Researcher: The target is the archaeal small ribosomal subunit protein uS17: MAKDIGLDIPEPTKECDDINCPFHGELPVRGQIHVGTVVSAKMDRTVVIQQRREKLINKYQRYEKRQSKIHAHNPPCIDAKVGDIVTIAECRPLSKTKSYVVVKAEVKA

The starting antibody Fv is: VH: EVQLLESGGGLVQPGGSLRLSCAASGFTSDYSALSWVRQAPGKGLEWVSAIDLKNGNIYYADSVKGRFTISRDNSKNTLYLQMNSLRDEDTAVYYCAKAVTYLLMFRFDDWGQGTLVTVSS VL: DIQMTQSPSSLSASVGDRVTITCQASQDIDFYLNWYQQRPGKAPKLLIFEAKYRMTGVPSRFSGSGSGTDFTFTISSLQPEDIATYYCQQDDSLPPTFGQGTKLEIK

Folding the sequences together gives this model.
């Protein structure tokens, strides 16, 4: 049975044995949440996320053009793929560049 | 595995009606929309309508507003397109597509085989 | 509505050739551009999203580039199975709109 991670996010239907899984392992998550698209999944249990900007910013037609990429841990129970929209939550640093973990993606049968 | 299967296409006279169905499975409602995209014979792709599966918001192309109604039966995982007041220019293959959606994105990741609608005297 | 204009409308090329297709948006769409392949008699298939990222399973000979209003899709070494019509599509703003398509044939 997956742990309650303290966010309003449904638990994954798969189980995993990853110690860095917030649901099935020992990784606590913090309240900082981001949503974005997986643009790379080349590294083991790691995805790179590109954030989509808020609609309000586009409405004003005045914003900085920034590409924001975040490295996140990808638990096997979620196993996010390139192209997926994912929710990531802040966690303790897992490596020099990785301090987020995927907590939601589309469930694929 | 995402599965999309359209049905209900056929021949209909101008001014007539037709209802298309799409059996849809293999994905969750988060970050997903179901959509109709059509392609007239020998022509390009034109988006028709979509329903966001998380919040239920419905969107239509201007060319079909007031004539077409998109709906969904959650108990049967079926998407519908009710097409009324059909015109010659509505002749097309109609694709059911699963879109990834977030912040006004509609990216069509998975497509059915299509069903042909012919509007002809 | 954002109009998407593709060039060329059709082309023929030989196996092994480098093929380039362009797509121009009527307004700045940042990087919110997708490329689809539609083989004859088949449904479209998403190849590239956000201008340059390949979907899983898409061969590395397919690539995309550009931002703002001008975008390019490239097949680095054309293969026989690449016979298709290719479409760009913006997902920056509703309604989502497609280019008119580029029909690619092997000579």
């Amino acid at each position: 049975m997956a742990k309650d991670i303290g966010l309003d996010i449904p638990e994954p239907t798969k189980e995993c044995d990853d110690i860095n899984c917030p649901f099935h392992g020992e990784l606590p998550v913090r309240g900082q949440i981001h949503v974005g698209t997986v643009v790379s999944a080349k590294m083991d249990r790691t995805v790179v996320i590109q954030q989509r900007r808020e609609k309000l910013i586009n409405k004003y037609q005045r914003y900085e053009k920034r590409q924001s990429k975040i490295h996140a841990h990808n638990p096997p129970c979620i196993d996010a793929k390139v192209g997926d929209i994912v929710t990531i939550a802040e966690c303790r640093p897992l490596s020099k560049t990785k301090s987020y973990v995927v907590v939601k993606a589309e469930v694929k049968a | 595995e995402v599965q999309l299967l359209e049905s209900g296409g056929g021949l209909v006279q101008p001014g007539g009606s037709l209802r298309l169905s799409c059996a849809a499975s293999g994905f969750t409602s988060d970050y997903s929309a179901l959509s109709w995209v059509r392609q007239a014979p020998g022509k390009g792709l034109e988006w028709v309508s979509a329903i966001d599966l998380k919040n239920g918001n419905i969107y239509y192309a201007d060319s079909v507003k007031g004539r077409f109604t998109i709906s969904r039966d959650n108990s049967k995982n079926t998407l519908y397109l009710q097409m009324n007041s059909l015109r010659d220019e509505d002749t097309a293959v109609y694709y059911c597509a699963k879109a990834v959606t977030y912040l006004l994105m509609f990216r069509f990741d998975d497509w059915g085989q299509g069903t042909l609608v012919t509007v002809s005297s | 509505d954002i109009q998407m204009t593709q060039s060329p409308s059709s082309l023929s090329a030989s196996v092994g050739d480098r093929v380039t297709i362009t797509c121009q948006a009527s307004q700045d769409i940042d990087f919110y551009l997708n490329w689809y392949q539609q083989r004859p008699g088949k449904a479209p298939k998403l190849l590239i999203f956000e201008a340059k990222y390949r979907m899983t399973g898409v061969p590395s000979r397919f690539s995309g580039s550009g931002s703002g209003t001008d975008f390019t899709f490239t097949i680095s070494s054309l293969q026989p199975e690449d016979i298709a019509t290719y479409y760009c599509q913006q997902d920056d703003s509703l309604p989502p709109t497609f280019g008119q398509g580029t029909k690619l044939e092997i000579k």

Where do they meet?

Modeller: On a face of strands and loops, where Val35, Val39, Val82 and Ile85 offer nonpolar surface among the charged Arg52, Lys104 and Glu106. Target residues have no prefix, while H: and L: mark the heavy and light chains, each numbered sequentially. All structures and outcomes here are computed predictions, not measurements. We compare each design with the best so far, called the template.

Researcher: What about H:Asp30 to Glu in CDR-H1, with H:Leu103 to Gly in CDR-H3?

Modeller: Predicted affinity is about the same. The longer Glu turns a contact with Lys104 into a salt bridge, while Gly loses Leu's packing and backbone hydrogen bond with Arg52. These may cancel, and the template stays.

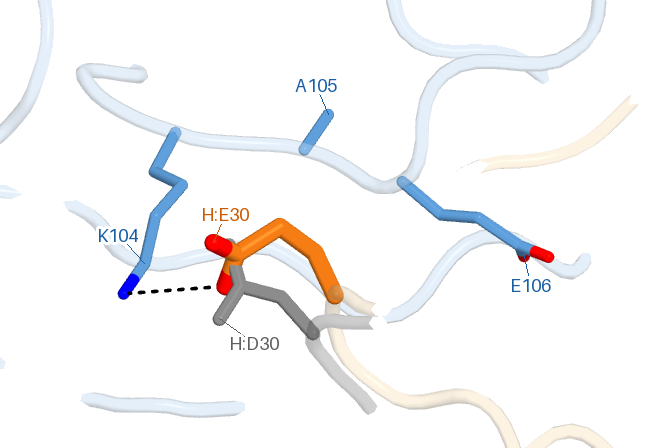
H:Asp30 to Glu near Lys104 and Glu106, with the old side chain gray, the new one orange and the target blue. In every panel, a dashed line is a polar contact in that particular model; the text goes by what most predictions agree on, which may be fewer bonds.

Researcher: And H:Val100 to Asn with H:Tyr102 to Gln, both in CDR-H3?

Modeller: This is predicted to bind about equally well and is not kept. Asn still rests on Ile85, but Gln only grazes Val35 and Arg52, where the ring packed. New contacts from L:Met55 and L:Thr56 may compensate.

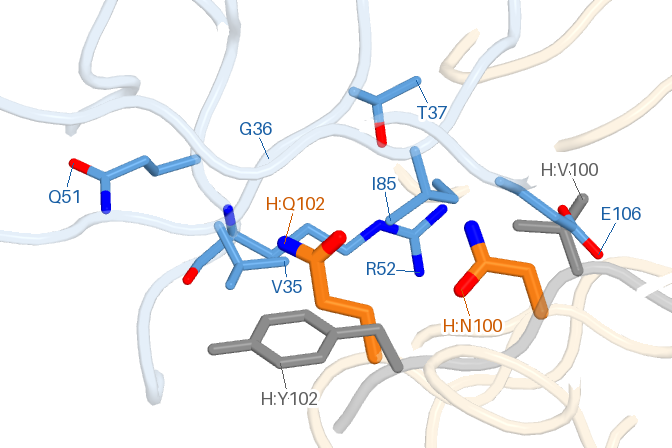
H:Val100 to Asn and H:Tyr102 to Gln, with Val35, Arg52 and Ile85.

Researcher: What does the framework replacement L:Phe49 to Tyr do?

Modeller: It is expected to give a far weaker binder. Phe lies against Thr37, Val39, Val82 and Gly83, and with Tyr no reliable pose emerges. This largely nonpolar patch probably cannot accommodate the hydroxyl.

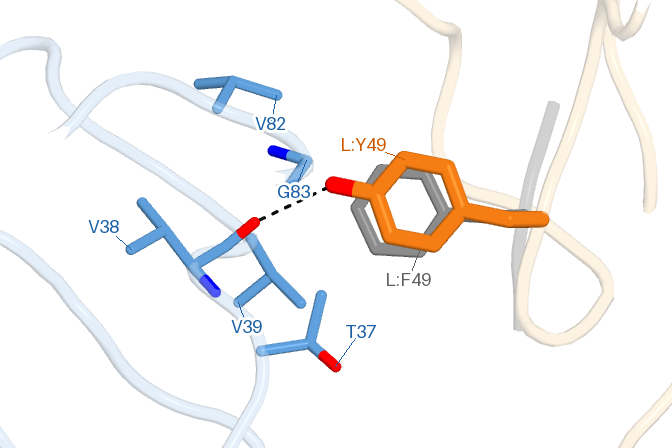
L:Phe49 to Tyr beside Thr37, Val39, Val82 and Gly83.

Researcher: How about H:Lys98 to Asn in CDR-H3?

Modeller: Predicted affinity hardly changes, so the template stands. The short, neutral Asn loses Lys's salt bridge to Glu106, suggesting that this pair is dispensable or offset by new light-chain contacts at Val82 and Gly83.

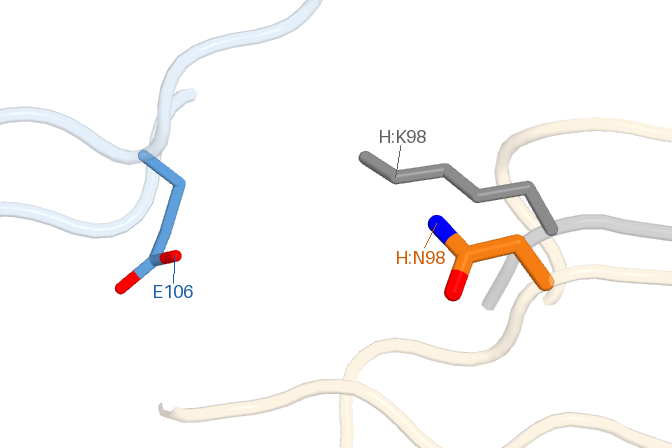
H:Lys98 to Asn near Glu106.

Researcher: And H:Thr28 to Ile in CDR-H1?

Modeller: The design is predicted to bind much worse. Thr rests on Val107, whereas the Ile version cannot be placed with confidence. A nonpolar neighbour might seem to suit Ile, so the contacts leave this unexplained.

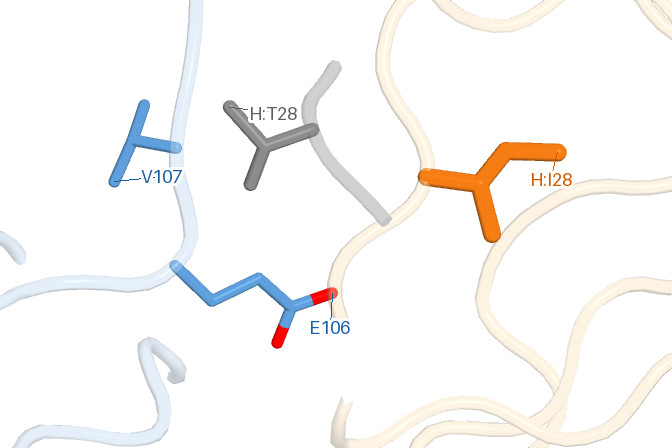
H:Thr28 to Ile beside Glu106 and Val107.

Researcher: What happens with H:Asp109 to Tyr in CDR-H3?

Modeller: Predicted affinity is higher, and this becomes the template. Asp only brushed Gly83, but Tyr packs against Gly83 and Ala109 and hydrogen bonds to the Gly83 backbone. That reach apparently outweighs lost CDR-H1 contacts with Lys104 and Thr87.

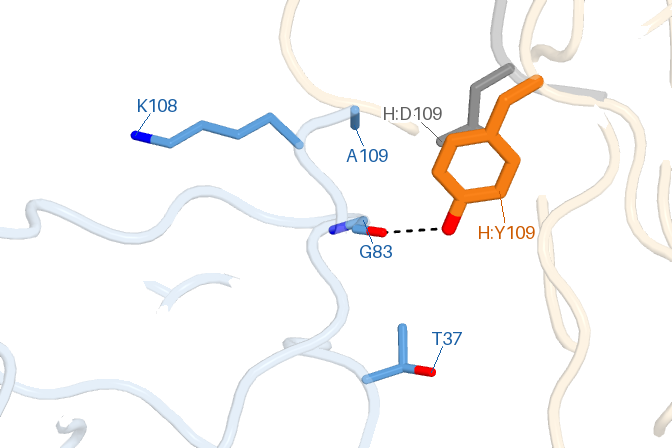
H:Asp109 to Tyr with Gly83, Lys108 and Ala109.

Researcher: Take H:Ser29 to Phe in CDR-H1, with L:Phe31 to Asp and L:Tyr32 to Asp in CDR-L1.

Modeller: Expect a much weaker binder, with no dependable pose. H:Ser29 had no stable contact, but L:Phe31 covered Gln50 and Gln67, and L:Tyr32 lay against Arg52. Small carboxylates may be poor substitutes for those rings, though no replacement is isolated.

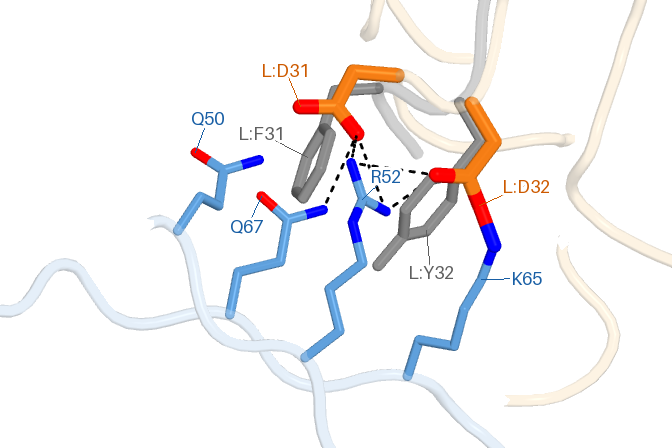
L:Phe31 to Asp and L:Tyr32 to Asp near Gln50, Arg52 and Gln67.

Researcher: What about H:Thr28 to Val and H:Tyr31 to Asn in CDR-H1, plus H:Arg107 to Phe in CDR-H3?

Modeller: Predicted affinity is far lower. Asn hydrogen bonds to Glu106 but lacks Tyr's packing on Val35. Val loses Thr's slight touch on Glu106, and Phe, like Arg, only skims Thr37. H:Tyr109 also stops packing against Gly83, so several losses may contribute.

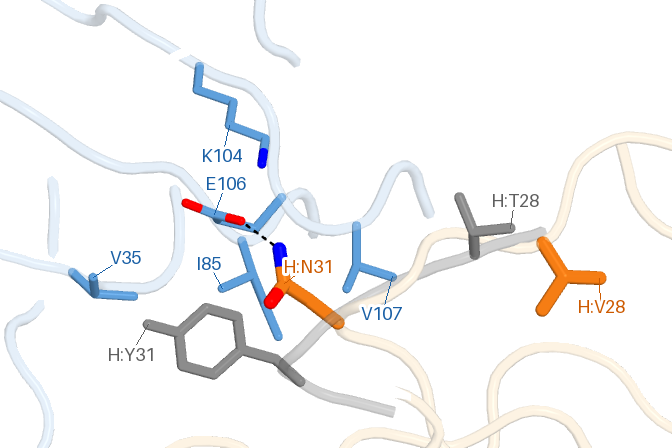
H:Thr28 to Val and H:Tyr31 to Asn, with Val35, Glu106 and Val107.

Researcher: And H:Tyr102 to Val, L:Tyr32 to Thr and, in CDR-L2, L:Glu50 to Arg?

Modeller: That is predicted to bind far worse, and its pose is uncertain. Both tyrosines flanked Arg52, H:Tyr102 bonded to the Val35 backbone, and L:Glu50 bonded to Gln50. Removing the rings while adding positive charge near Arg52 plausibly hurts.

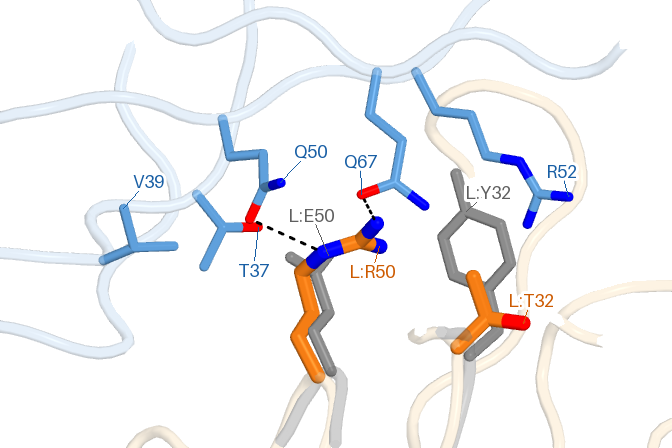
L:Tyr32 to Thr and L:Glu50 to Arg near Thr37, Gln50 and Arg52.

Researcher: What does H:Arg107 to Asn do alone?

Modeller: Predicted affinity is much lower. Arg only grazes Thr37 in this template, and Asn makes no lasting contact. So small a loss does not explain the drop; Arg may help shape the loop.

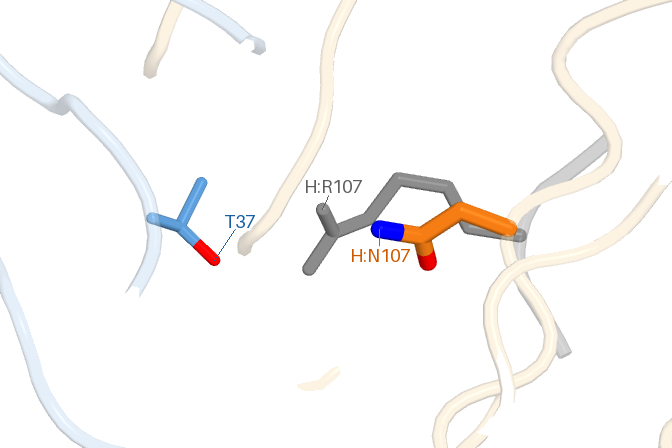
H:Arg107 to Asn near Thr37.

Researcher: How about H:Met105 to Gln in CDR-H3, with L:Tyr32 to Trp?

Modeller: This is expected to be a weaker binder. Both positions pack against Arg52 before and after, so the contacts give no clear reason. Gln's polarity or Trp's bulk may fit less well.

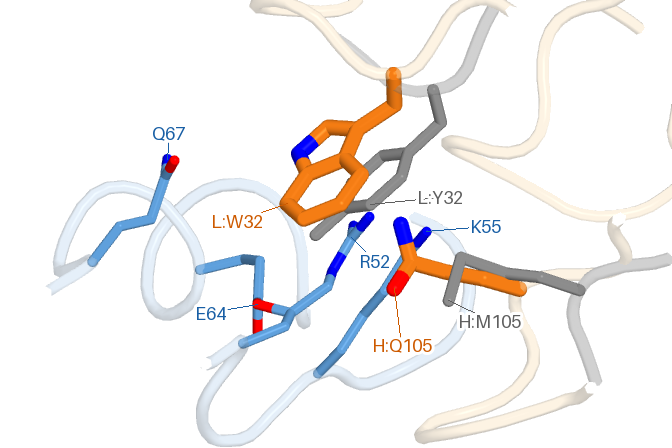
H:Met105 to Gln and L:Tyr32 to Trp around Arg52.

Researcher: Consider L:Asp30 to Gly in CDR-L1, L:Phe49 to Tyr, and L:Asp92 to Glu in CDR-L3.

Modeller: The combination is predicted to bind much worse, without a trustworthy pose. L:Asp30 had no regular contact, and L:Asp92 made a backbone hydrogen bond with Arg52. Tyr at L:49 could suffice to explain this, given its earlier effect alone.

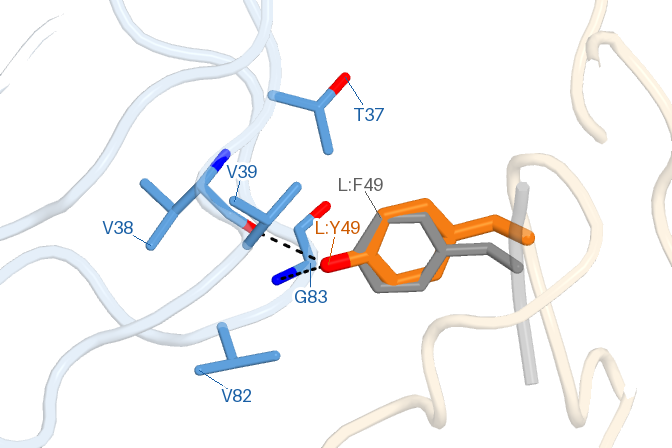
L:Phe49 to Tyr with Thr37, Val39, Val82 and Gly83.

Researcher: And H:Ser32 to Val in CDR-H1, with H:Leu103 to Gly?

Modeller: This is expected to be a stronger binder, and both replacements enter the template. Val, like Ser, only brushes Val107. Gly gives up Leu's packing on Arg52, while neighbouring H:Tyr102 gains contact with Ile85. A more flexible loop may settle better, but neither replacement is tested alone.

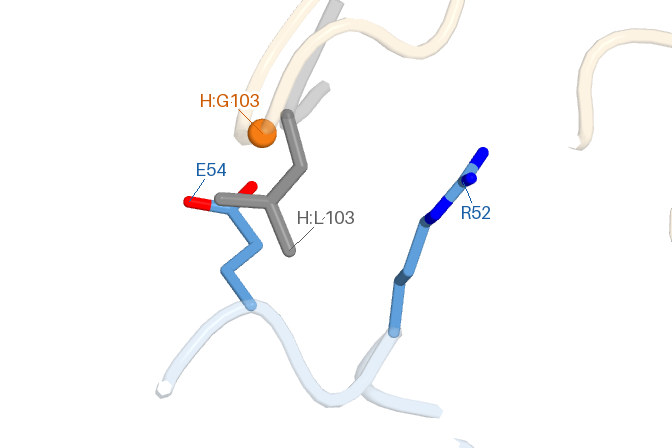
H:Leu103 to Gly near Arg52 and Glu54.

Researcher: What about H:Tyr109 to Phe?

Modeller: Predicted affinity is lower. Without the hydroxyl, the bond to the Gly83 backbone disappears, and the ring packs against Ile85 and Val107 instead of Gly83 and Ala109. The hydroxyl seems to anchor it.

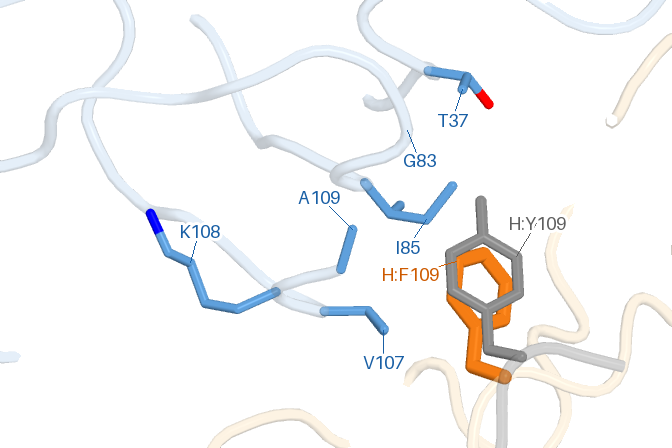
H:Tyr109 to Phe among Gly83, Ile85, Val107 and Ala109.

Researcher: Take H:Arg107 to Phe, L:Tyr32 to Phe and L:Phe49 to Leu.

Modeller: A far weaker binder is expected, with no credible pose. The design removes the hydrogen bond H:Arg107 now makes to Thr37, the hydroxyl of the ring beside Arg52, and the ring over Val39 and Val82. Their effects cannot be separated.

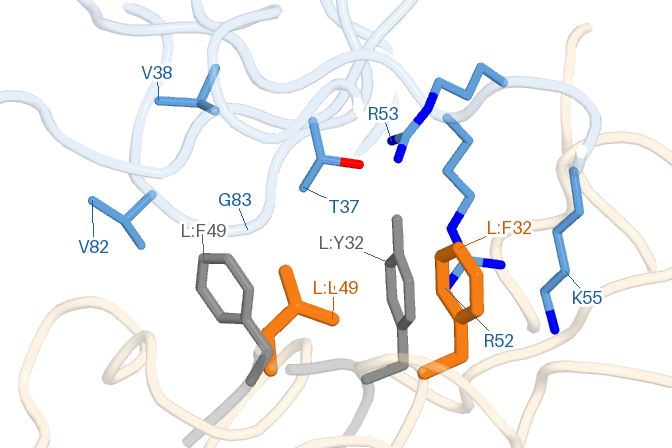
L:Tyr32 to Phe and L:Phe49 to Leu, with Thr37, Arg52 and Val82.

Researcher: How about H:Val100 to Tyr and H:Leu104 to Gly in CDR-H3, with L:Asp28 to Ala in CDR-L1?

Modeller: It is predicted to bind better and becomes the template. Tyr keeps Val's contact with Ile85, though not Val107, and H:Tyr109 takes over from H:Tyr102 against Ile85. The other replaced positions make no persistent contact before or after. Better coverage of Ile85 may help, as may moving L:Lys52 away from the like-charged Lys69, but the credit is shared.

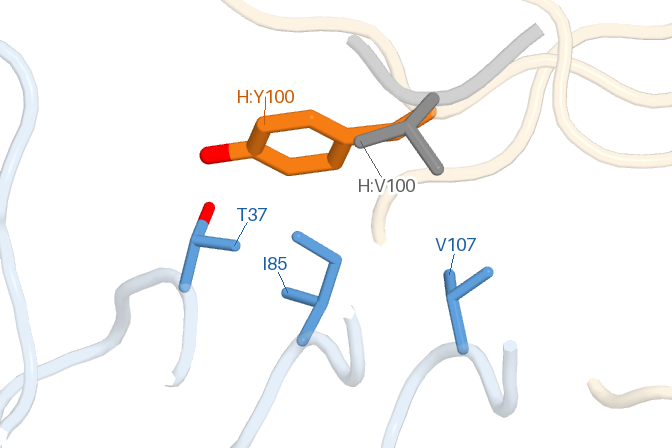
H:Val100 to Tyr beside Thr37, Ile85 and Val107.

Researcher: And H:Met105 to Tyr, L:Tyr32 to Lys and, in CDR-L2, L:Met55 to Trp?

Modeller: Predicted affinity is far lower, and the pose is unreliable. H:Met105 and L:Tyr32 packed against Arg52, and L:Met55 against Gly83 and Ala109. Lys could repel Arg52, and either larger ring could crowd its site.

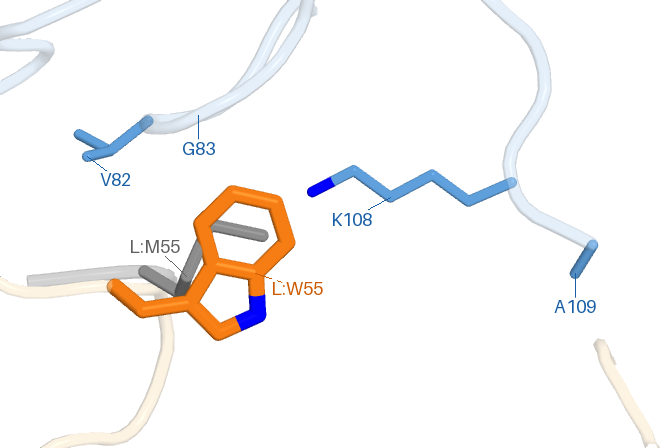
L:Met55 to Trp near Val82, Gly83 and Ala109.

Researcher: What about H:Asp30 to Asn, H:Tyr102 to Leu and H:Tyr109 to Val?

Modeller: That design is predicted to bind worse. Neutral Asn loses the salt bridge Asp now makes with Lys104, though it also removes a like charge near Glu106. Leu only skims Arg52, where Tyr packed. Val merely brushes Val107, probably too short to reproduce Tyr's packing and bond to Gly83.

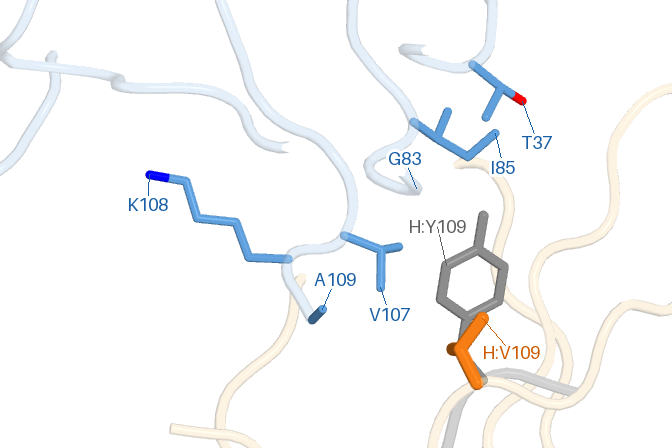
H:Tyr109 to Val with Gly83, Ile85, Val107 and Ala109.

Researcher: Which design is best overall?

Modeller: The one carrying H:Ser32 to Val, H:Val100 to Tyr, H:Leu103 to Gly, H:Leu104 to Gly, H:Asp109 to Tyr and L:Asp28 to Ala. It is predicted to bind far better than the start, with a confidently modelled interface.

Its sequence is: VH: EVQLLESGGGLVQPGGSLRLSCAASGFTSDYVALSWVRQAPGKGLEWVSAIDLKNGNIYYADSVKGRFTISRDNSKNTLYLQMNSLRDEDTAVYYCAKAYTYGGMFRFYDWGQGTLVTVSS VL: DIQMTQSPSSLSASVGDRVTITCQASQAIDFYLNWYQQRPGKAPKLLIFEAKYRMTGVPSRFSGSGSGTDFTFTISSLQPEDIATYYCQQDDSLPPTFGQGTKLEIK

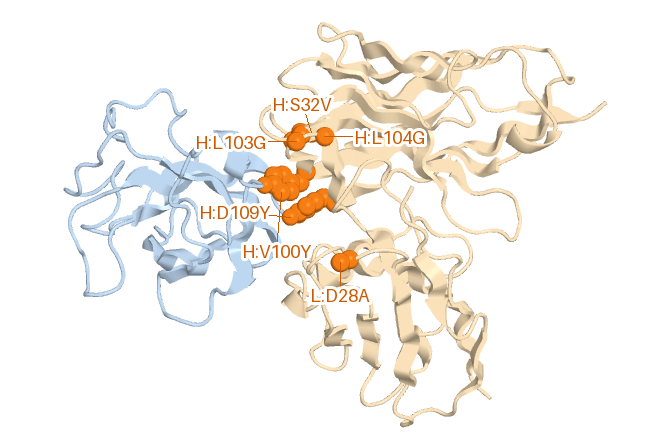
The final complex, with the target pale blue, the binder pale orange and side chains differing from the start as orange spheres.

Researcher: What does this target want from a binder?

Modeller: The predictions favor aromatic rings on its nonpolar patches, with hydroxyls matched to their surroundings. H:109 prefers Tyr, which covers Ile85, Val107 and Ala109 and bonds to the Gly83 backbone. L:49 prefers plain Phe against Val39 and Val82. Single replacements also support keeping H:Thr28 and H:Arg107, for less obvious reasons.

With less certainty, they favor H:Tyr100 on Ile85, glycines at H:103 and H:104, and L:Tyr32, H:Tyr102 and H:Met105 around Arg52. H:Tyr31 on Val35, L:Met55 on Gly83 and L:Glu50 bonded to Gln50 support that core, while changing salt bridges to Lys104 or Glu106 brings no clear benefit. The predictions argue against a hydroxyl at L:49, shortening H:107 or H:109 and, from combined replacements only, stripping rings from around Arg52 or placing positive charge beside it.